# A Nanobody at the Surface of a Peronospora Elicitin

The target is an elicitin from the oomycete Peronospora, and the binder is a 122-residue nanobody. None of these binders has been made or assayed, so structures and binding effects alike are computed.

Target sequence: MNTYFTFAVAALSIISSVYAEKTYNQMDCMPEETQKSYLLLSPMLSDVNLDTCSKKTNFNLMSSTSLPSEKKTKEMCAAKECVMLIDKIKALGPVDCKVLIPTSNLKVNILEMTSTFDSKCKTNDHFGVHAYEG

Starting design: QVQLVESGGGVVQAGGSLRLSCAASGSSFRIDAMAWYRQAPGNVRRLVAAIIGPRGYTNYEDSVRGRFTISRDNAENTVSLQMNSLKPEDTAIYYCNVFILNLSTRLFEESWGQGTQVTVSS

Predicted starting complex, target first:
């Protein structure tokens, strides 16, 4: 009896994990989607949290030529200005496609990056106070 | 439309210095970023350095970090690239690039300069 209940709970947990895992569009943005993405990001160039996050971590989404490493991501997780910036961008509703950042070779799905950031900050605590679901 | 005028290229000995300059002119635009790209023979055009937004965030290709410095003059809409400790592998055509908001169309656009040759001899 307990054995069958234990297996049923584990099976439901696996199914829930699969449903929680989002797929993100890995195709390049269409021109209209690119324009929407630039319109969303352009005000961030003046955001003080972008400035402070950049200074604290040496990573700046608007100027970097690569996505942050795992180590750099952990540094960003520890900087409240980085967290606030990511939350603000996420709340603006980024488009689900890879946009080319015009002053680098970086193509990035801004929705994917901002939606997965909090889970990358949680090491072994998926239900912590700051857990996000994308 | 924005027009870009590049200057400062030339021939220099290895270990020498050059300063590139690019001035943007025109009407009805806001400059959101200015950059330098380069293209060596047989290669694709690649980013060298960029200066981005009103706070002047910078990025650099790894091979030029510490040797090249990008700067700008917002009053003149001019971007410069100070190139020190030049190496033969820095030989390329250097292109000025601007990323703008066109205030008439409300679309974001790129514009490119015509290029200036930099040749570094041994």
């Amino acid at each position: 009896m307990n054995t069958y209940f234990t297996f049923a709970v584990a099976a439901l947990s696996i199914i829930s994990s699969v449903y929680a895992e989002k797929t993100y569009n890995q195709m390049d943005c269409m021109p209209e989607e690119t324009q929407k993405s630039y319109l969303l990001l352009s005000p961030m160039l003046s955001d003080v949290n972008l400035d402070t996050c950049s200074k604290k971590t040496n990573f700046n989404l608007m100027s970097s030529t690569s996505l942050p490493s795992e180590k750099k991501t952990k540094e960003m997780c520890a900087a409240k200005e980085c967290v606030m910036l990511i939350d603000k961008i996420k709340a603006l509703g980024p488009v689900d496609c890879k946009v080319l950042i015009p002053t680098s070779n970086l193509k990035v799905n801004i929705l994917e990056m901002t939606s997965t950031f909090d889970s990358k900050c949680k090491t072994n605590d998926h239900f912590g106070v700051h857990a996000y679901e994308g | 439309q924005v027009q870009l005028v590049e200057s400062g290229g030339g021939v220099v000995q290895a270990g020498g210095s050059l300063r590139l300059s690019c001035a943007a002119s025109g009407s009805s635009f806001r400059i959101d970023a200015m950059a330098w790209y380069r293209q060596a023979p047989g290669n694709v055009r690649r980013l060298v350095a960029a200066i981005i937004g009103p706070r002047g965030y910078t990025n650099y290709e790894d091979s030029v970090r510490g040797r090249f410095t990008i700067s700008r003059d917002n009053a003149e809409n001019t971007v410069s690239l100070q190139m020190n400790s030049l190496k033969p592998e820095d030989t390329a055509i250097y292109y000025c690039n601007v990323f703008i908001l066109n205030l008439s169309t409300r679309l974001f656009e790129e514009s490119w300069g015509q290029g200036t040759q930099v040749t570094v001899s041994s």

Residues are numbered sequentially along each chain, not by an antibody scheme.

The starting design uses all three binding loops. In CDR1, Arg30 and Asp32 hydrogen-bond to target Ser42. In CDR2, Ile52 lies against target loop residues, while Pro54, Arg55 and Tyr57 meet a helical surface, where Arg55 forms a salt bridge with target Asp51. In CDR3, Phe99, Leu107 and Phe108 cover the helical stretch from target Gln35 to Ser42. Framework residues Tyr37 and Leu47 reach the target loop spanning Pro102 to Ser104.

Each variant is compared with the parent sequence, meaning the best design up to that point.

## 1. F99H

Consider F99H, which is predicted to worsen binding greatly. In the parent, Phe99 of CDR3 rests against the rings of target Tyr38 and Pro102, whereas the histidine variant has no reliable modelled placement. A smaller, more polar ring probably suits this nonpolar patch poorly. Phe99 stays.

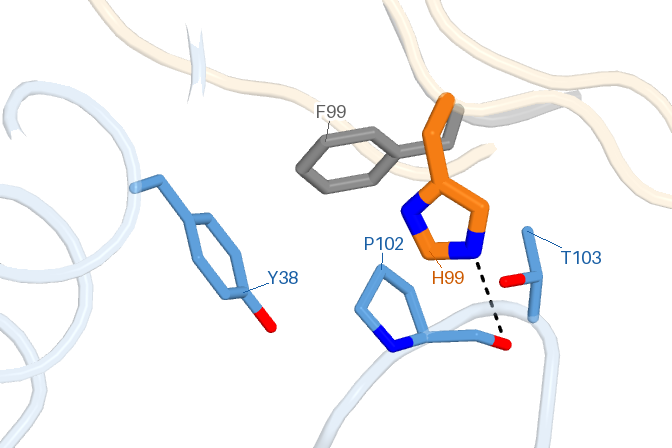
F99H, with the old side chain in gray, the new one in orange, and target Tyr38, Pro102 and Thr103 in blue. Only one of the repeated predictions is pictured each time, with dashes for its possible hydrogen bonds; the text counts only contacts that most of the models share.

## 2. I52Q

The I52Q mutation severely compromises predicted affinity. Ile52 of CDR2 nestles against target Met62, Ser63 and Thr103, and with glutamine the bound arrangement becomes uncertain. One likely cost is burying an amide without suitable hydrogen-bond partners. Ile52 is retained.

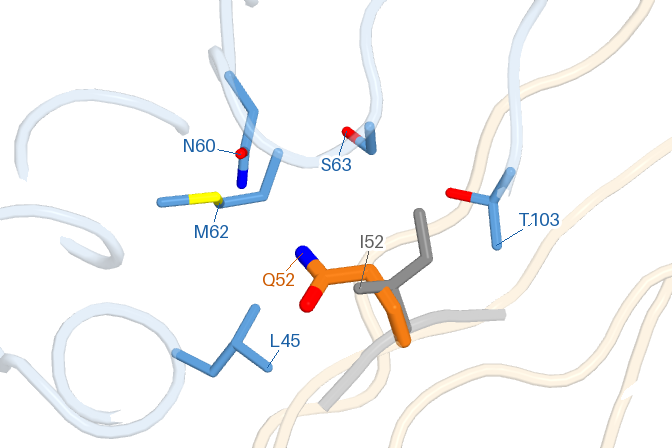
I52Q overlaid on the parent's pose, near target Met62, Ser63 and Thr103.

## 3. L107F

The binder bearing L107F is expected to engage the target far less tightly than the parent sequence does. Leu107 of CDR3 touches only target Gln35, yet phenylalanine here yields no dependable complex. Both side chains are hydrophobic, so shape may matter, although this modest contact hardly explains so large a loss. Leu107 remains.

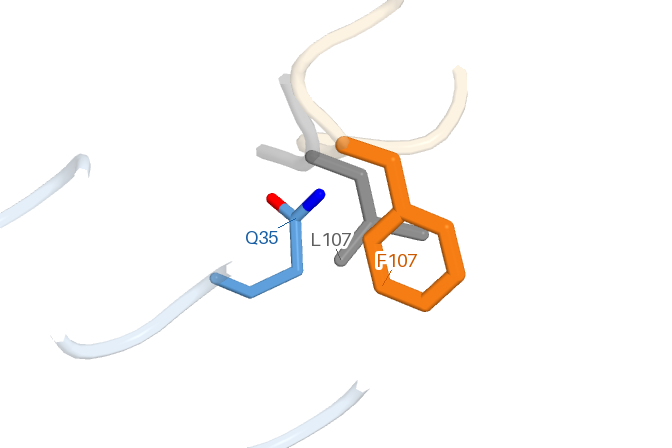
L107F beside target Gln35.

## 4. Y57L

Consider Y57L, which worsens computed binding. Tyr57 of CDR2 lies against target Leu50 and Asp51 and hydrogen-bonds to the Asp51 backbone. Leucine keeps that packing and also reaches target Ser54, but lacks the hydrogen bond.

Elsewhere, binder Arg55 gains a bond to the backbone of target Ser46, binder Tyr37 loses its bond to target Pro102, and binder Ile52 parts from target Thr103. The gains apparently do not cover the losses, and the change is dropped.

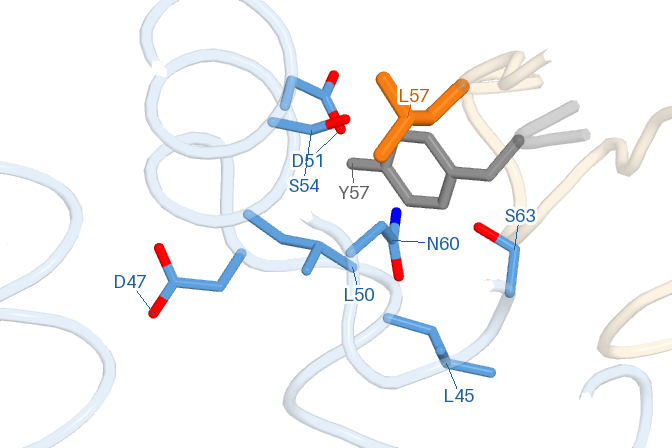
Y57L with target Leu50, Asp51 and Ser54.

## 5. F108I

The F108I mutation sharply reduces modelled affinity. Phe108 of CDR3 spreads across target Gln35, Tyr38, Leu39 and Ser42, while its backbone hydrogen-bonds to Gln35. The isoleucine variant cannot be placed with confidence, perhaps because a compact, branched side chain cannot span successive helical turns as the ring does. Phe108 is kept.

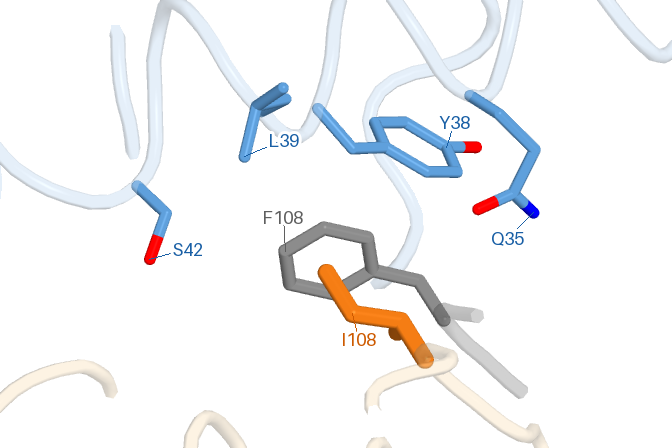
F108I superimposed on the parent's pose, with target Gln35, Tyr38, Leu39 and Ser42.

## 6. P54D

The binder bearing P54D is predicted to hold the target more tightly than the parent sequence does. Pro54 of CDR2 sits against target Leu45 and Ser46, while aspartate makes no persistent target contact in this variant. The contacts therefore do not explain the gain, though removing proline's backbone constraint may let the loop settle more comfortably. P54D enters the parent sequence.

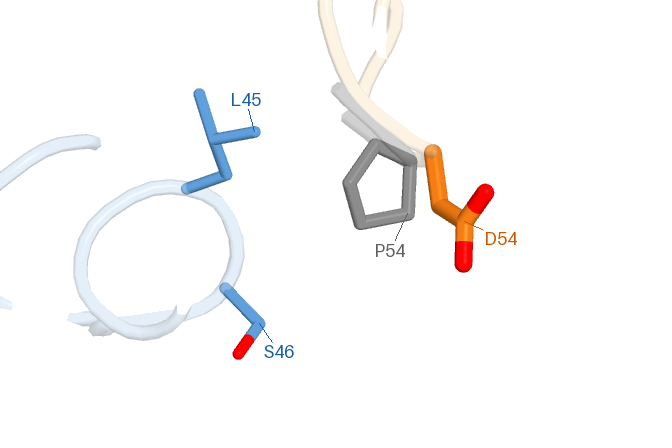
P54D near target Leu45 and Ser46.

## 7. F99Y

Consider F99Y, which is expected to weaken binding. Tyrosine preserves the packing against target Tyr38 and Pro102, but binder Phe108 no longer leans on target Gln35. The added hydroxyl may be awkward to accommodate and may nudge the rest of CDR3. The parent keeps Phe99.

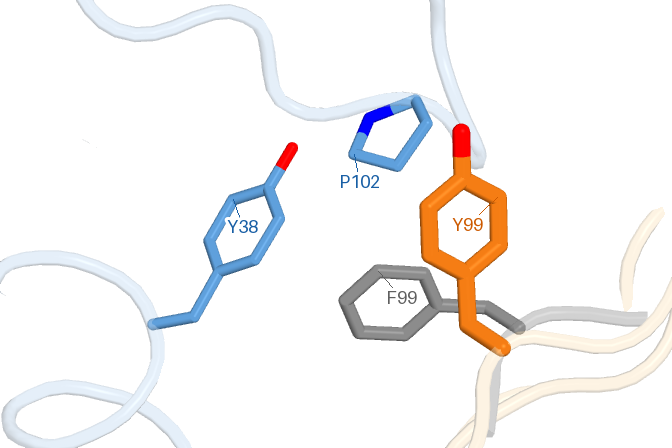
F99Y with target Tyr38 and Pro102.

## 8. F108V

The F108V mutation greatly compromises computed affinity. Where phenylalanine covers the target helix from Gln35 to Ser42, valine gives no well-defined binding mode. Like isoleucine, it branches close to the backbone and offers less surface, which suggests that hydrophobicity alone is insufficient here. The change is set aside.

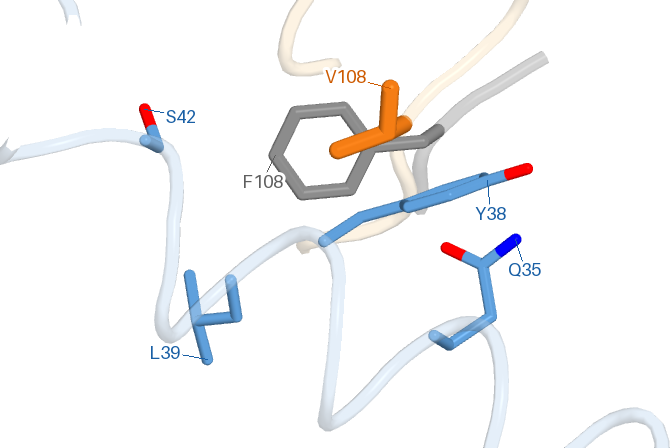
F108V with target Gln35, Tyr38, Leu39 and Ser42.

## 9. L107H

The binder bearing L107H engages the target far more weakly than the parent sequence in the prediction. Histidine could in principle hydrogen-bond to target Gln35, which leucine simply rests against, but no convincing complex emerges. Together with L107F, this hints that a flat ring fits the position poorly. Leu107 stays.

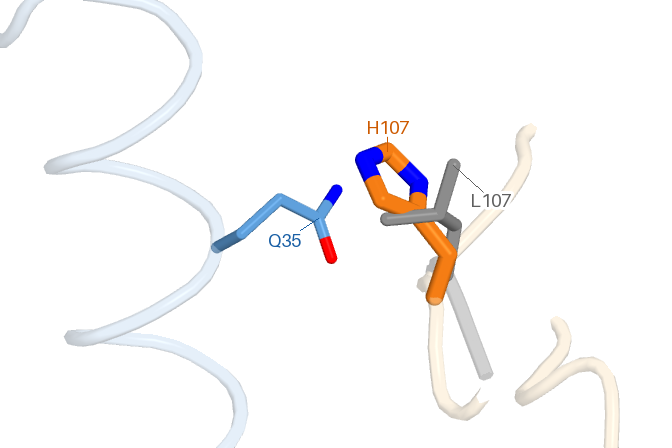
L107H beside target Gln35.

## 10. Y57L in the P54D background

Consider Y57L again, which is now predicted to worsen binding severely. In this parent, binder Tyr57 touches target Asn60 as well as Leu50 and Asp51, and still bonds to the Asp51 backbone. With leucine, the nanobody's placement is unresolved. The heavier penalty suggests that CDR2 depends more on tyrosine once Pro54 is gone. Tyr57 is retained.

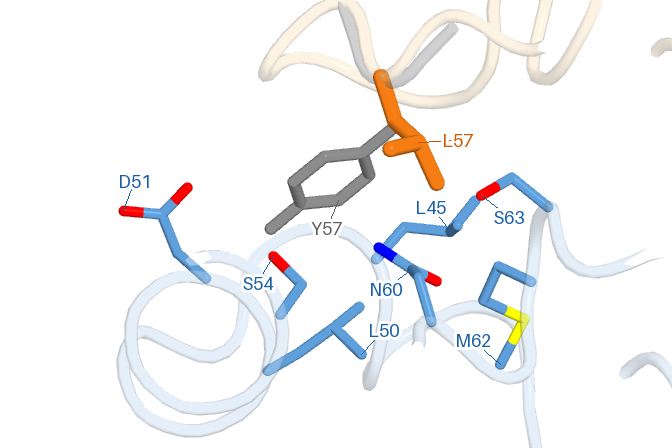
Y57L overlaid on the parent's pose, near target Leu50, Asp51 and Asn60.

## 11. E110L

The E110L mutation boosts predicted affinity. Glu110 of CDR3 has no lasting contact with the target, whereas leucine settles against target Tyr38, Leu100 and Pro102. Exchanging a carboxylate for a hydrocarbon plausibly extends the hydrophobic cluster around binder Phe99.

The nanobody also shifts. Its Tyr37 gains hydrogen bonds to the backbone of target Thr103 and Ser104, and its Leu47 moves from target Thr103 to Ser63. Binder Ala50 and Ile52 lose touch with target Thr103 and Ser63, respectively. The parent sequence now carries P54D/E110L.

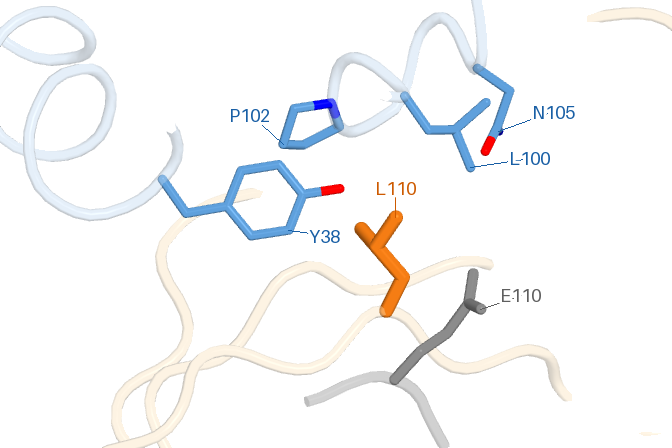
E110L with target Tyr38, Leu100, Pro102 and Asn105.

## 12. Y57S

The binder bearing Y57S is modelled as binding less tightly than the parent sequence. In the shifted pose, binder Tyr57 contacts only target Asp51. Serine keeps that contact and hydrogen-bonds to target Asn60.

Binder Leu47 gains target Thr65 and Thr103 as neighbors, and binder Arg55 reaches target Val48. However, binder Tyr37 loses its bond to target Thr103, and binder Asn59 and Leu110 lose their packing against target Ser63 and Leu100, respectively. The tyrosine may thus help to seat the wider interface, and it is kept.

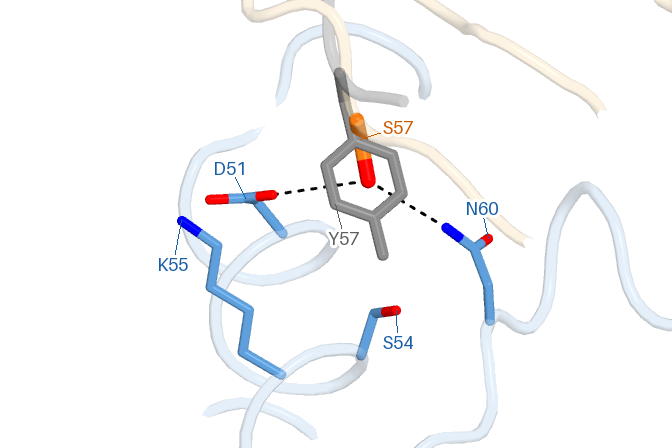
Y57S with target Asp51, Ser54, Lys55 and Asn60.

## 13. F99P

Consider F99P, which drastically worsens computed binding. Binder Phe99 now meets target Leu45 in addition to Tyr38 and Pro102, and the proline variant finds no trustworthy fit. Proline removes the aromatic surface and restricts the backbone, either of which could be responsible. The parent is unchanged.

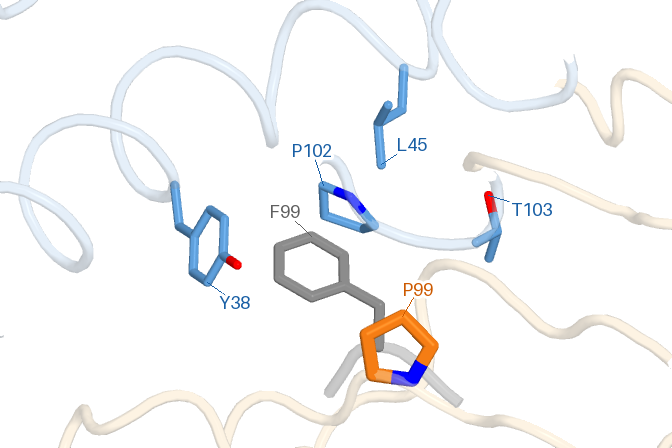
F99P superimposed on the parent's pose, with target Tyr38, Leu45, Pro102 and Thr103.

## 14. D54F

The D54F mutation strongly undermines predicted affinity. In the current parent, binder Asp54 hydrogen-bonds to target Ser46 through both backbone and side chain. Phenylalanine only grazes target Leu45 and Ser46.

Binder Asp32 gains contact with target Leu45, and binder Tyr37 lies against target Asn105 and bonds to its backbone. These additions seem unable to offset the loss of the polar attachment at Ser46. Asp54 stays.

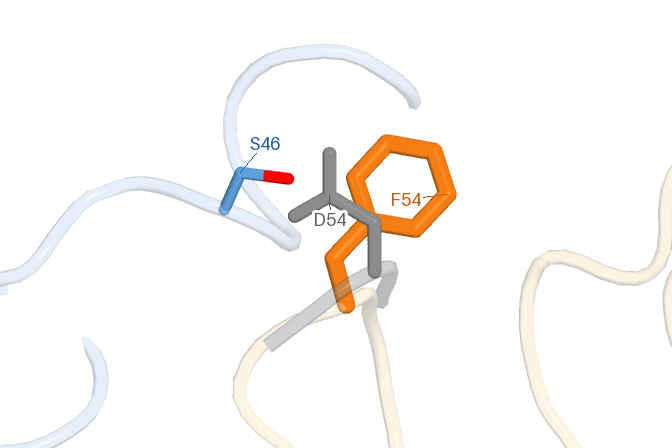
D54F beside target Ser46.

## 15. F99I

The binder bearing F99I is expected to grip the target much less tightly than the parent sequence does. Phenylalanine fits among target Tyr38, Leu45 and Pro102, while isoleucine leaves the docking in doubt. Since isoleucine is also nonpolar, the ring's flatness and reach probably matter. Phe99 remains.

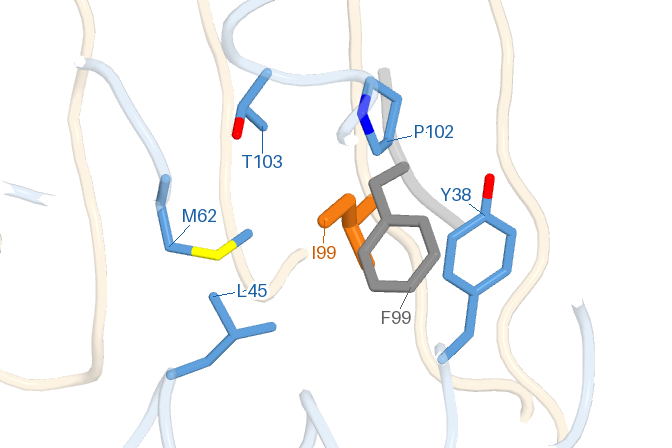
F99I with target Tyr38, Leu45, Met62 and Pro102.

## 16. F108R

Consider F108R, which is predicted to impair binding heavily. Binder Phe108 covers target Tyr38, Leu39 and Ser42 and retains its backbone bond to Gln35. Arginine produces no credible bound structure. It has ample length, but its flexibility and charge likely mismatch this largely nonpolar helical face. The change is not adopted.

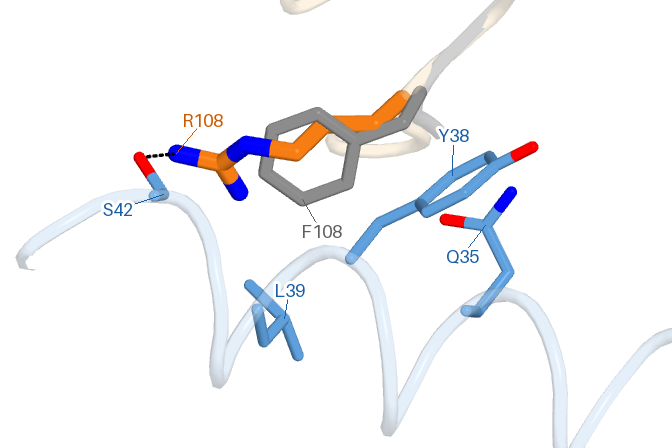
F108R with target Gln35, Tyr38, Leu39 and Ser42.

## What the elicitin wants from a binder

The best design is P54D/E110L. It is predicted to bind far better than the starting design, and its interface is modelled with confidence.

Final sequence: QVQLVESGGGVVQAGGSLRLSCAASGSSFRIDAMAWYRQAPGNVRRLVAAIIGDRGYTNYEDSVRGRFTISRDNAENTVSLQMNSLKPEDTAIYYCNVFILNLSTRLFELSWGQGTQVTVSS

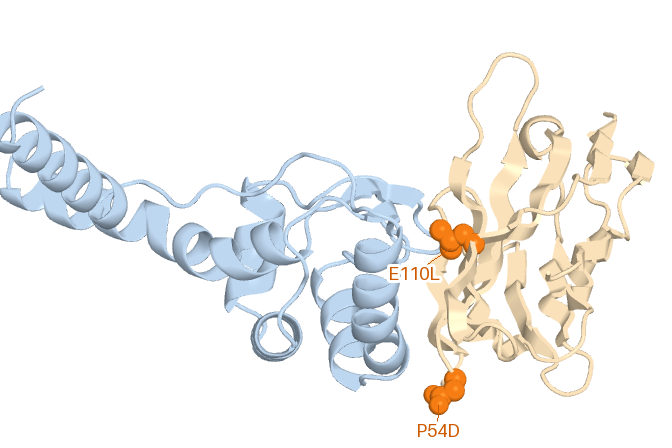
The final complex, with the target in pale blue, the binder in pale orange, and the side chains changed by P54D/E110L as orange spheres.

The predictions favor a hydrophobic CDR3 gathered around target Tyr38. This means phenylalanine at binder positions 99 and 108, leucine at 110 to reach target Leu100 and Pro102, and leucine at 107 beside target Gln35. In CDR2, they favor nonpolar Ile52 against target Met62, Tyr57 against target Asp51, and the small, polar Asp54 next to target Ser46.

Hydrogen bonds surround these contacts in the final model: binder Arg30 and Asp32 to target Ser42, binder Asn59 to target Ser63, and binder Tyr37 and Asn97 to the target's Thr103 to Asn105 segment. These binder positions are never varied, so their individual worth is unknown.

The predictions disfavor aliphatic or polar replacements for either phenylalanine, even the added hydroxyl of tyrosine at 99. They also argue against aromatic rings at 107, glutamine at 52, a bulky hydrophobe at 54 and smaller side chains at 57. Above all, they favor nonpolar side chains whose shape matches the patch they cover.